Biochemist: The target is a lipoprotein with a Yx(FWY)xxD motif, from Dermacoccaceae.

Target sequence: MGAAGLMATLAACGSSGSSGVSAPAASSGMATSAGSKAPATSATLKVAKTSLGEVVVGPNGRTAYMFGKDVKNSGKSSCTGPCLSYWPPVTTTGALKAIGVSGKVGTITTADGKKQVTLGGWPLYYYAGDGAAGDVKGQGNERFGGVWRALTAGGAEVTATAPPSSTGGGGKGGYSY

Starting minibinder: QSEYEKFEDYFSDKLEESPDAAELRRMFIEMPTEDLREFYRRYHGLSAEELIRRFREFWREKRRQ

Co-folded model of the target and the binder:
Amino acid sequence: MGAAGLMATLAACGSSGSSGVSAPAASSGMATSAGSKAPATSATLKVAKTSLGEVVVGPNGRTAYMFGKDVKNSGKSSCTGPCLSYWPPVTTTGALKAIGVSGKVGTITTADGKKQVTLGGWPLYYYAGDGAAGDVKGQGNERFGGVWRALTAGGAEVTATAPPSSTGGGGKGGYSY
Amino acid sequence: QSEYEKFEDYFSDKLEESPDAAELRRMFIEMPTEDLREFYRRYHGLSAEELIRRFREFWREKRRQ
């Protein structure tokens, strides 16, 4: 008859279950500090001059692309799963602004609840292969079942073909075309 | 969806699951689409492990050209 058979059975189940977890409101530290909130990140679409002419860029100065598999004005992105690793969405958590951009700017909600910027009804993406502002290496890329193109200030696709060195040209010292 | 497009989706998903995903993604990004289509023609139907091994070999082959 060891005390080892004695389970510490708390027979207080007669009270409501809400009393079983009275963590002290460790929130006692709340509201006493005027701590900085993380600022909302606005998205400003701009225009930049590139080898394709003037194209729309995101707030970080990187070229924004549309995806030819998307349906204009559908409110949906067809770039899902591994596609997003190569073509990350242009997102915002704050105000949406446009400078020098005449096309209609908006947002859609991604599957993970983020706000993806749109222009002219096209969801916008960056290209992971663009290493710096001014790169347009995604132009005319045919990946994930559609063609990727930069956008004019009016929200129309840029149909110019990137020069071969722009499209395949990472650094000259590597496997880059 | 074409057979190549199915392969592209499948293979890119397997690259992202690899412990070496960052390196493999860089290689996939830098590879011209024409070369990736050639890789598909040579090696489609292999296991994911074998595809990744062949992809590294193929990458080195193309760099020497």

Structural biologist: All the structures here are computed, and each verdict on binding is a prediction from a modeled interface, not a measurement.

Biochemist: What does M31→W do in the binder?

Structural biologist: M31, in the loop after helix 2, rests against target Y175, and its backbone hydrogen-bonds to target R143. The mutation is predicted to be severely damaging, leaving no reliable bound pose. The bulky indole may distort the loop that presents that backbone.

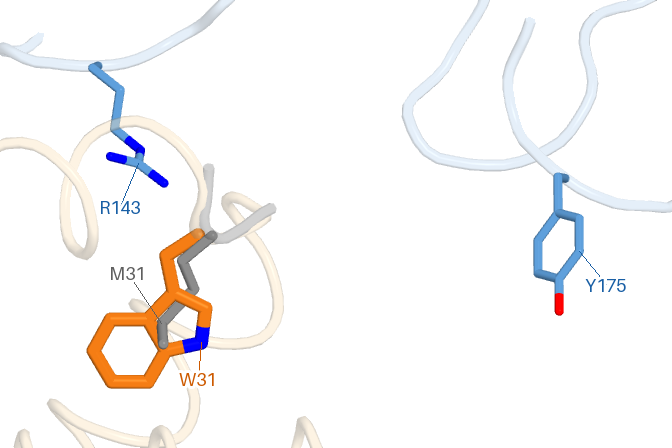
Binder M31→W beside target R143 and Y175, with the old side chain gray, the new one orange and target residues blue. The close-ups each come from a single predicted structure, whose polar contacts are dashed; the text counts only contacts that most of the models share.

Biochemist: What about W59→F, in helix 4?

Structural biologist: W59 also lies against target Y175. This mutation is predicted to be advantageous, and the mutant becomes the parent sequence. F59 touches both Y175 and Y177 of the target, while binder E30 meets Y177 and binder R63 hydrogen-bonds to its backbone. The smaller ring probably lets the target's C-terminal tail settle closer.

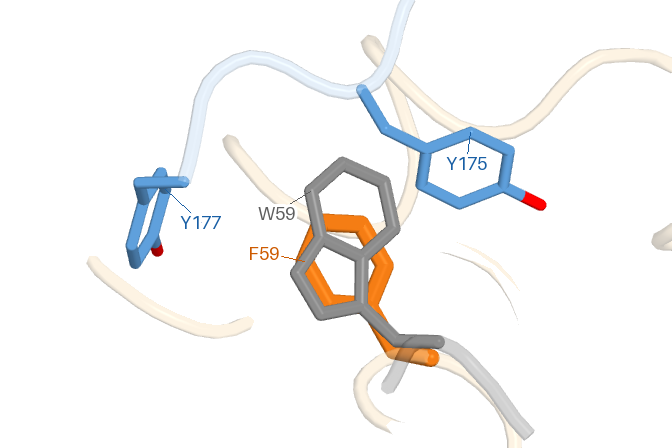
Binder W59→F with target Y175 and Y177.

Biochemist: How does R26→L fare on that parent sequence?

Structural biologist: R26, in helix 2, only grazes target Y177. Leucine is predicted to be damaging, although it sits against Y177, as do binder M27 and E23, the latter adding a hydrogen bond. These extra contacts don't explain the decline, and arginine stays.

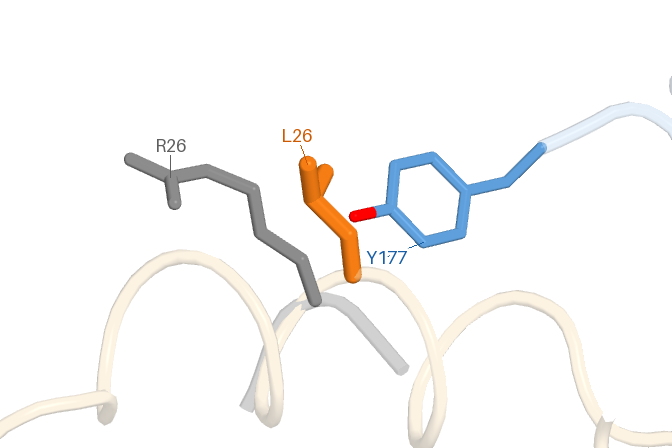
Binder R26→L with target Y177.

Biochemist: And next door, R25→V?

Structural biologist: R25 leans on target Y86. The prediction is that valine is highly damaging, with no convincing complex. A short, branched side chain may fail to reach the ring, and it is also less suited to a helix.

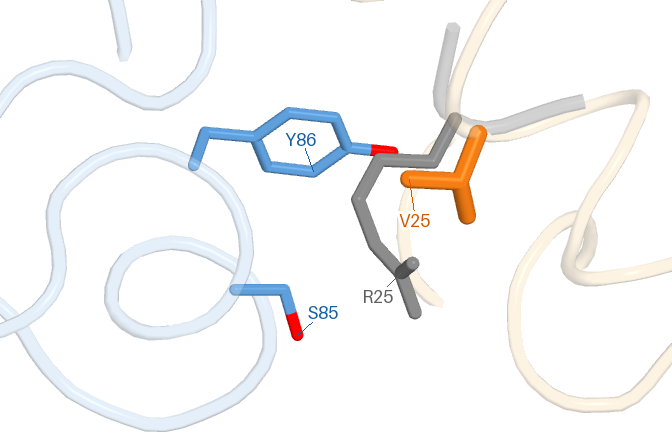
Binder R25→V near target S85 and Y86.

Biochemist: What happens with E8→F, in helix 1?

Structural biologist: E8 contacts target R143 and F144 and hydrogen-bonds to the F144 backbone. Replacing it is predicted to be very damaging, and the binder can no longer be placed with confidence. Phenylalanine's side chain cannot make that hydrogen bond, which may anchor the helix.

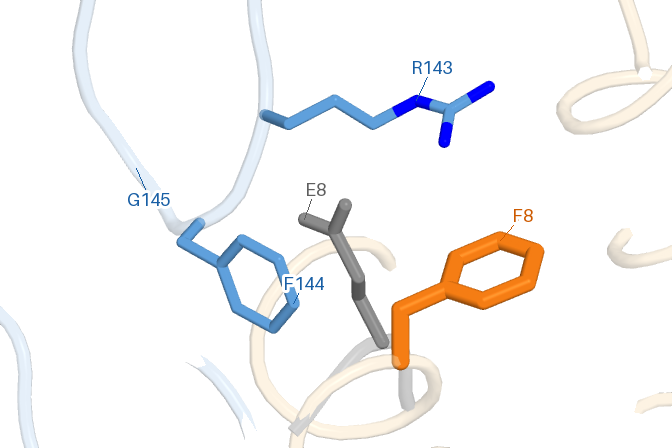
Binder E8→F laid onto the parent's pose, with target R143, F144 and G145.

Biochemist: How about L36→R?

Structural biologist: L36, in helix 3, makes only glancing contact with target R143. Arginine here is predicted to be strongly damaging. No dependable pose emerges, plausibly because the mutation puts a positive charge beside the target's own arginine.

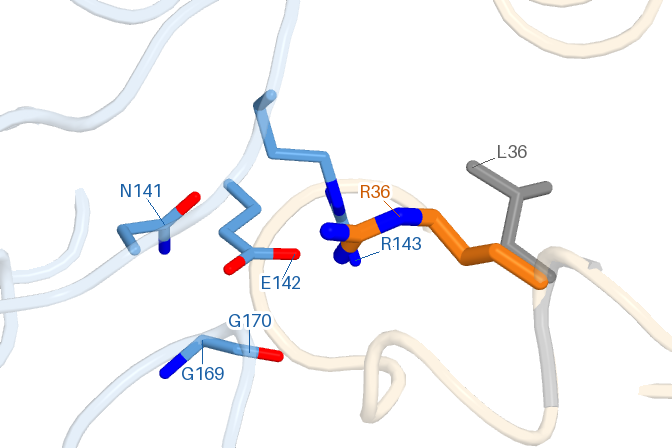
Binder L36→R laid onto the parent's pose, near target N141, E142 and R143.

Biochemist: What does E34→R do in the same helix?

Structural biologist: E34 has no persistent contact with the target. The charge reversal is predicted to be damaging. R34 finds no steady partner either, but the binder shifts: its E8 leaves target F144, its D13 leaves target P82, and its E30 loses a hydrogen bond to the backbone of target S176. The effect seems indirect, perhaps electrostatic.

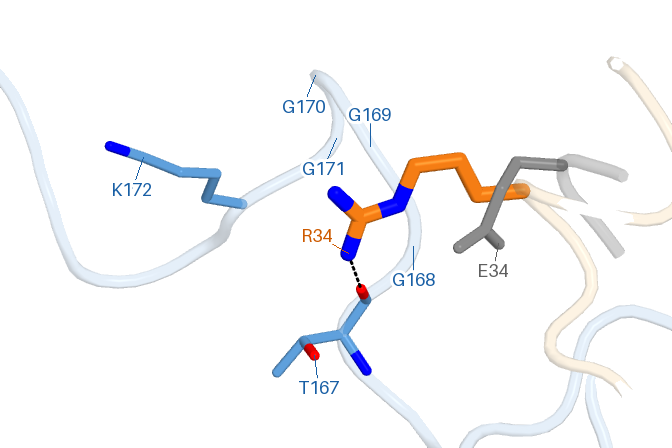
Binder E34→R with the target stretch from T167 to K172.

Biochemist: Back in the binder's loop, what about P32→M?

Structural biologist: P32 sits against target Y175. Methionine is predicted to be severely damaging, and the binding mode becomes uncertain. Proline restricts the backbone, so a flexible replacement may loosen the loop.

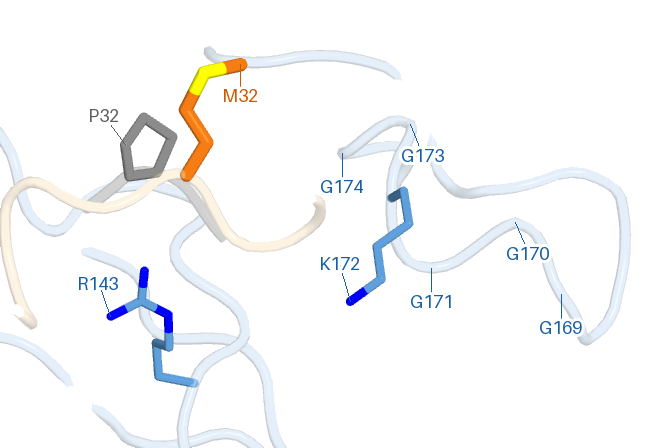
Binder P32→M with target R143 and G169 through G174.

Biochemist: And P32→V?

Structural biologist: This replaces the same proline against target Y175, and it too is predicted to be highly damaging, with no credible pose. Since neither a long nor a compact hydrophobic residue substitutes, proline's ring and backbone geometry are probably what count.

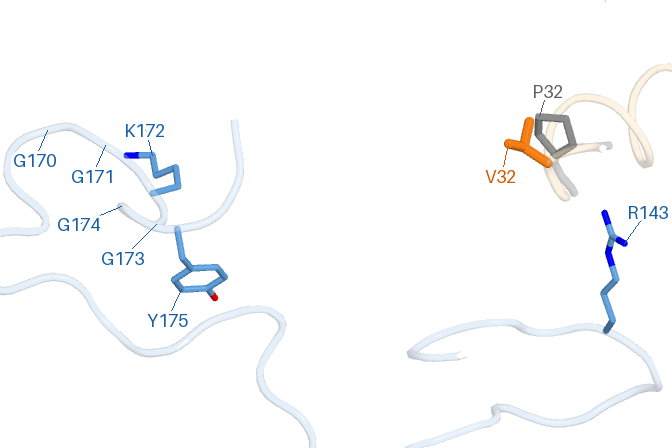
Binder P32→V with target R143 and G170 through Y175.

Biochemist: What comes of F59→V?

Structural biologist: F59 touches target Y175 and Y177 in the parent sequence. Valine is predicted to be very damaging, and no well-defined complex remains. Taken with tryptophan and phenylalanine, this suggests that the tyrosines need a broad aromatic surface, with a single ring fitting best.

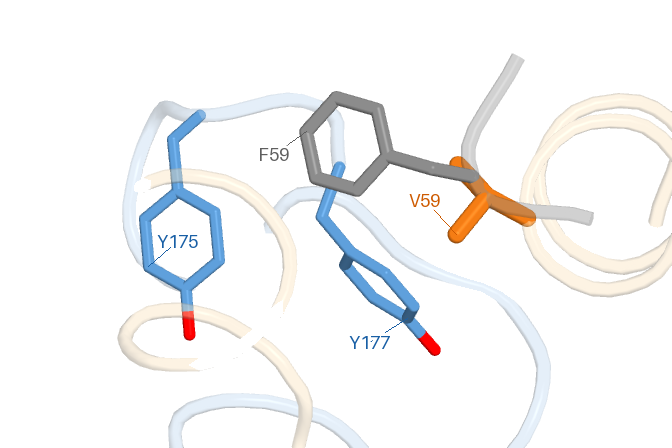
Binder F59→V with target Y175 and Y177.

Biochemist: How does R25→K compare with the parent sequence?

Structural biologist: Here again the arginine rests on target Y86. Lysine is predicted to be advantageous and joins F59 in the parent sequence. It keeps the Y86 contact, and binder T33 now presses against target E142. Binder E16 loses its packing against target S85 and its hydrogen bond to Y86, and binder E30 loses its bond to the target S176 backbone. That trade doesn't clearly explain the gain, but a long, positive side chain seems to suit the position, unlike valine.

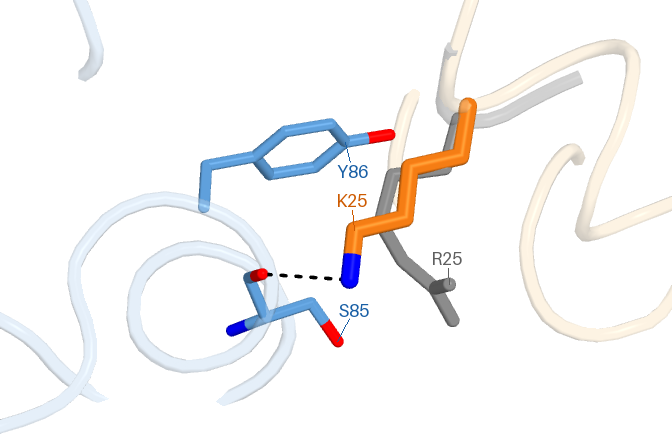
Binder R25→K with target S85 and Y86.

Biochemist: What about E16→L, in helix 1?

Structural biologist: At this point E16 hydrogen-bonds to target S85. The mutation is predicted to be strongly advantageous and is carried forward. L16 nestles against target P82, S85 and Y86, and binder S12 gains contact with Y86, though binder T33 stops packing against target E142. The proline and tyrosine rings offer a largely nonpolar patch, which leucine probably covers better than a carboxylate can.

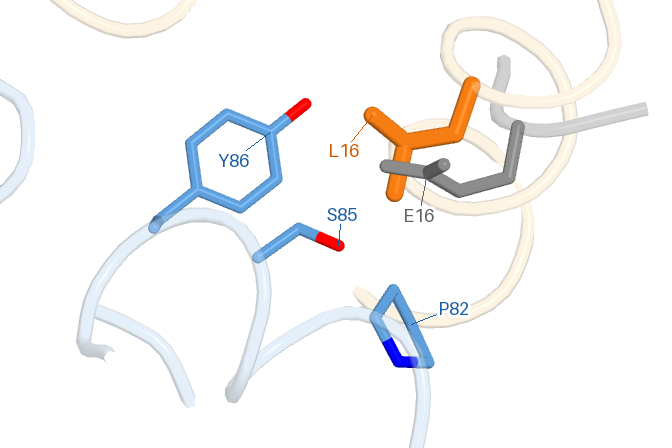
Binder E16→L with target P82, S85 and Y86.

Biochemist: What does E8→M do in this background?

Structural biologist: E8 still lies along target R143 and F144, bonded to the F144 backbone. Methionine is predicted to be severely damaging, giving no trustworthy placement. It offers similar length without the carboxylate, so reach alone appears insufficient.

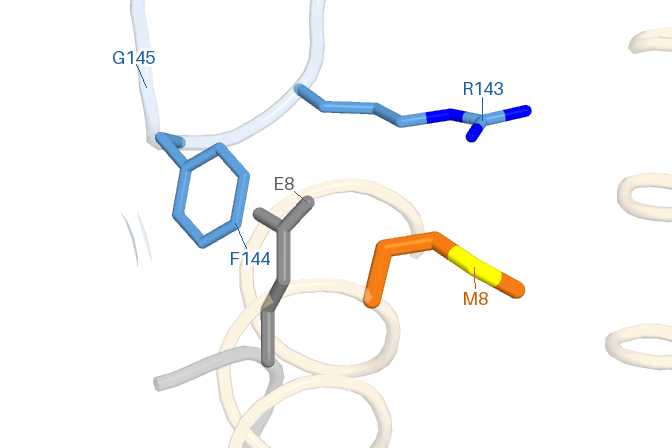
Binder E8→M with target R143, F144 and G145.

Biochemist: And one helical turn along, S12→E?

Structural biologist: S12 is tucked against target Y86 and F144. Glutamate there is predicted to be highly damaging, and the complex is no longer modeled with confidence. There is probably too little room, and too little water, for a larger charged group beside those rings.

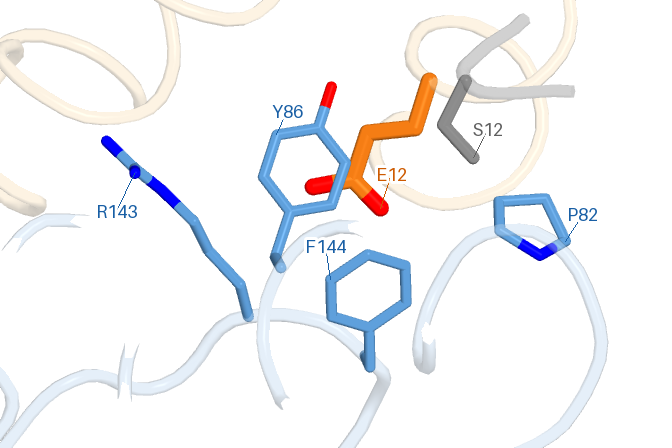
Binder S12→E with target P82, Y86, R143 and F144.

Biochemist: How does the T33→D mutant fare?

Structural biologist: T33, at the start of helix 3, hydrogen-bonds to target R143 and the backbone of target E142. Aspartate is predicted to be tolerated, with essentially no change, so the parent sequence keeps threonine. D33 retains the backbone bond, touches E142 and forms a salt bridge with R143, which binder L36 now also contacts. However, its charge lies close to that of E142, so attraction and repulsion may cancel.

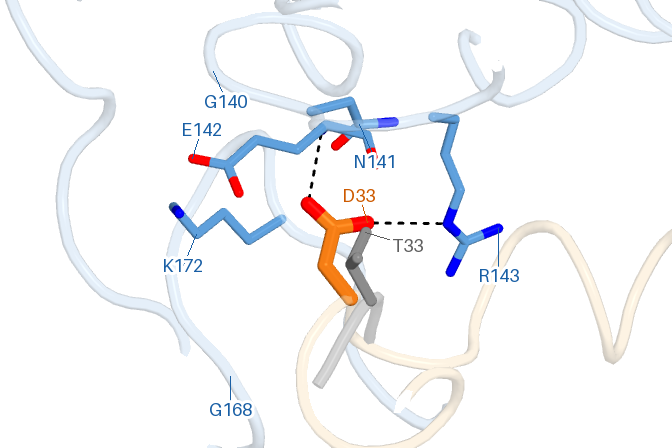
Binder T33→D with nearby target residues, including E142 and R143.

Biochemist: What about I29→N, in helix 2?

Structural biologist: I29 fits against target Y86, A128 and G129. This substitution is predicted to be very damaging. N29 keeps G129 and touches target Y127, bonding to it through its own backbone, but gives up Y86 and A128. Elsewhere, target R143 gains a salt bridge with binder E8 and contact with binder F28, and the binder's S12 backbone bonds to Y86. These additions apparently cannot replace isoleucine's hydrophobic fit.

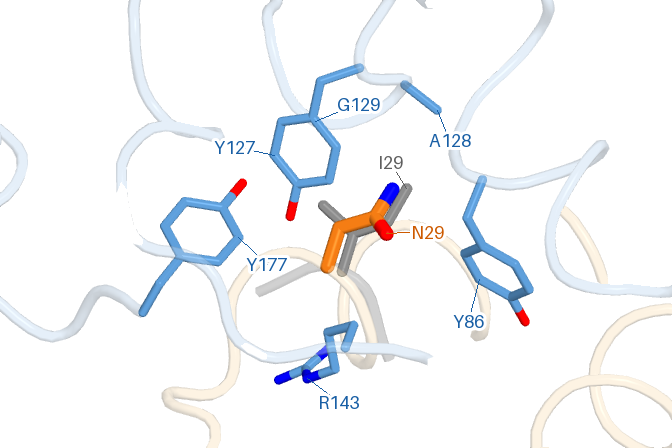
Binder I29→N with target residues including Y86, Y127, A128 and G129.

Biochemist: What does E8→F do now that the parent sequence has K25 and L16?

Structural biologist: E8 has the same contacts with target R143 and F144, including the backbone hydrogen bond. Once more phenylalanine is predicted to be strongly damaging, without a reliable pose. The changes elsewhere don't seem to relieve the need for that polar anchor.

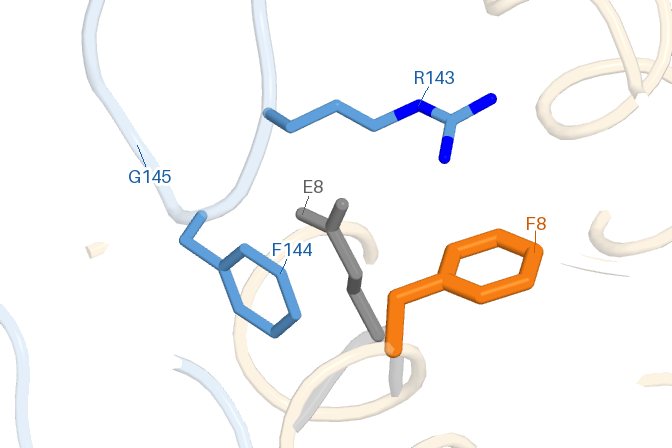
Binder E8→F laid onto the current parent's pose, with target R143, F144 and G145.

Biochemist: And L16→V?

Structural biologist: L16 covers target P82, S85 and Y86. Shortening it is predicted to be severely damaging. V16 merely brushes S85 and Y86. Binder E8 gains a salt bridge with target R143 and binder D35 settles against target Y175, but binder T33 loses its bond to the target E142 backbone, and binder R63 its packing with target Y177. Being hydrophobic is apparently not enough without leucine's reach.

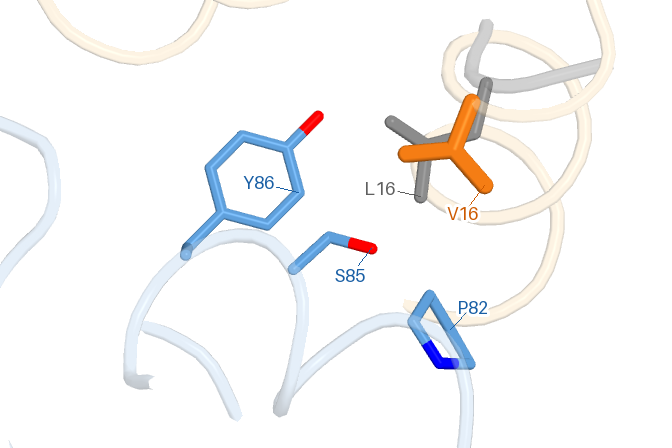
Binder L16→V with target P82, S85 and Y86.

Biochemist: Which mutant ranks highest overall?

Structural biologist: E16→L/R25→K/W59→F, a combination predicted to be strongly advantageous over the start, with a confidently modeled interface.

Its sequence: QSEYEKFEDYFSDKLLESPDAAELKRMFIEMPTEDLREFYRRYHGLSAEELIRRFREFFREKRRQ

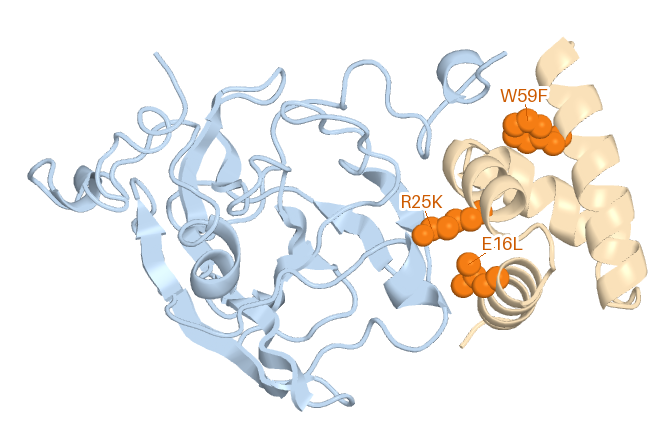
The whole complex, with the target pale blue, the binder pale orange and the side chains of E16→L/R25→K/W59→F as orange spheres.

Biochemist: So what does this target want from a binder?

Structural biologist: The predictions favor covering three areas. Around target P82, S85 and Y86, they prefer a nonpolar side chain with leucine's reach at binder position 16, hydrophobic isoleucine at 29, small serine at 12, and a long, positive residue at 25. Lysine does best there, and in the final complex it also bonds to the S85 backbone. Binder F28 spans target Y86 and F144, though no mutant tests it.

Around target E142, R143 and F144, they favor polar anchors: binder E8 bonding to the target backbone, threonine or aspartate at 33, and the backbones of binder residues 28 and 31 holding R143. At the target's tail, around Y175 and Y177, they favor phenylalanine at binder position 59 and proline at 32, with the untested D35, K62 and R63 alongside.

The predictions argue against valine at binder positions 16, 25 or 59, nonpolar replacements at 8, glutamate at 12, asparagine at 29, and disturbing the M31 and P32 loop. They also disfavor leucine at 26 and arginine at 34 or 36, so even positions with little target contact deserve care.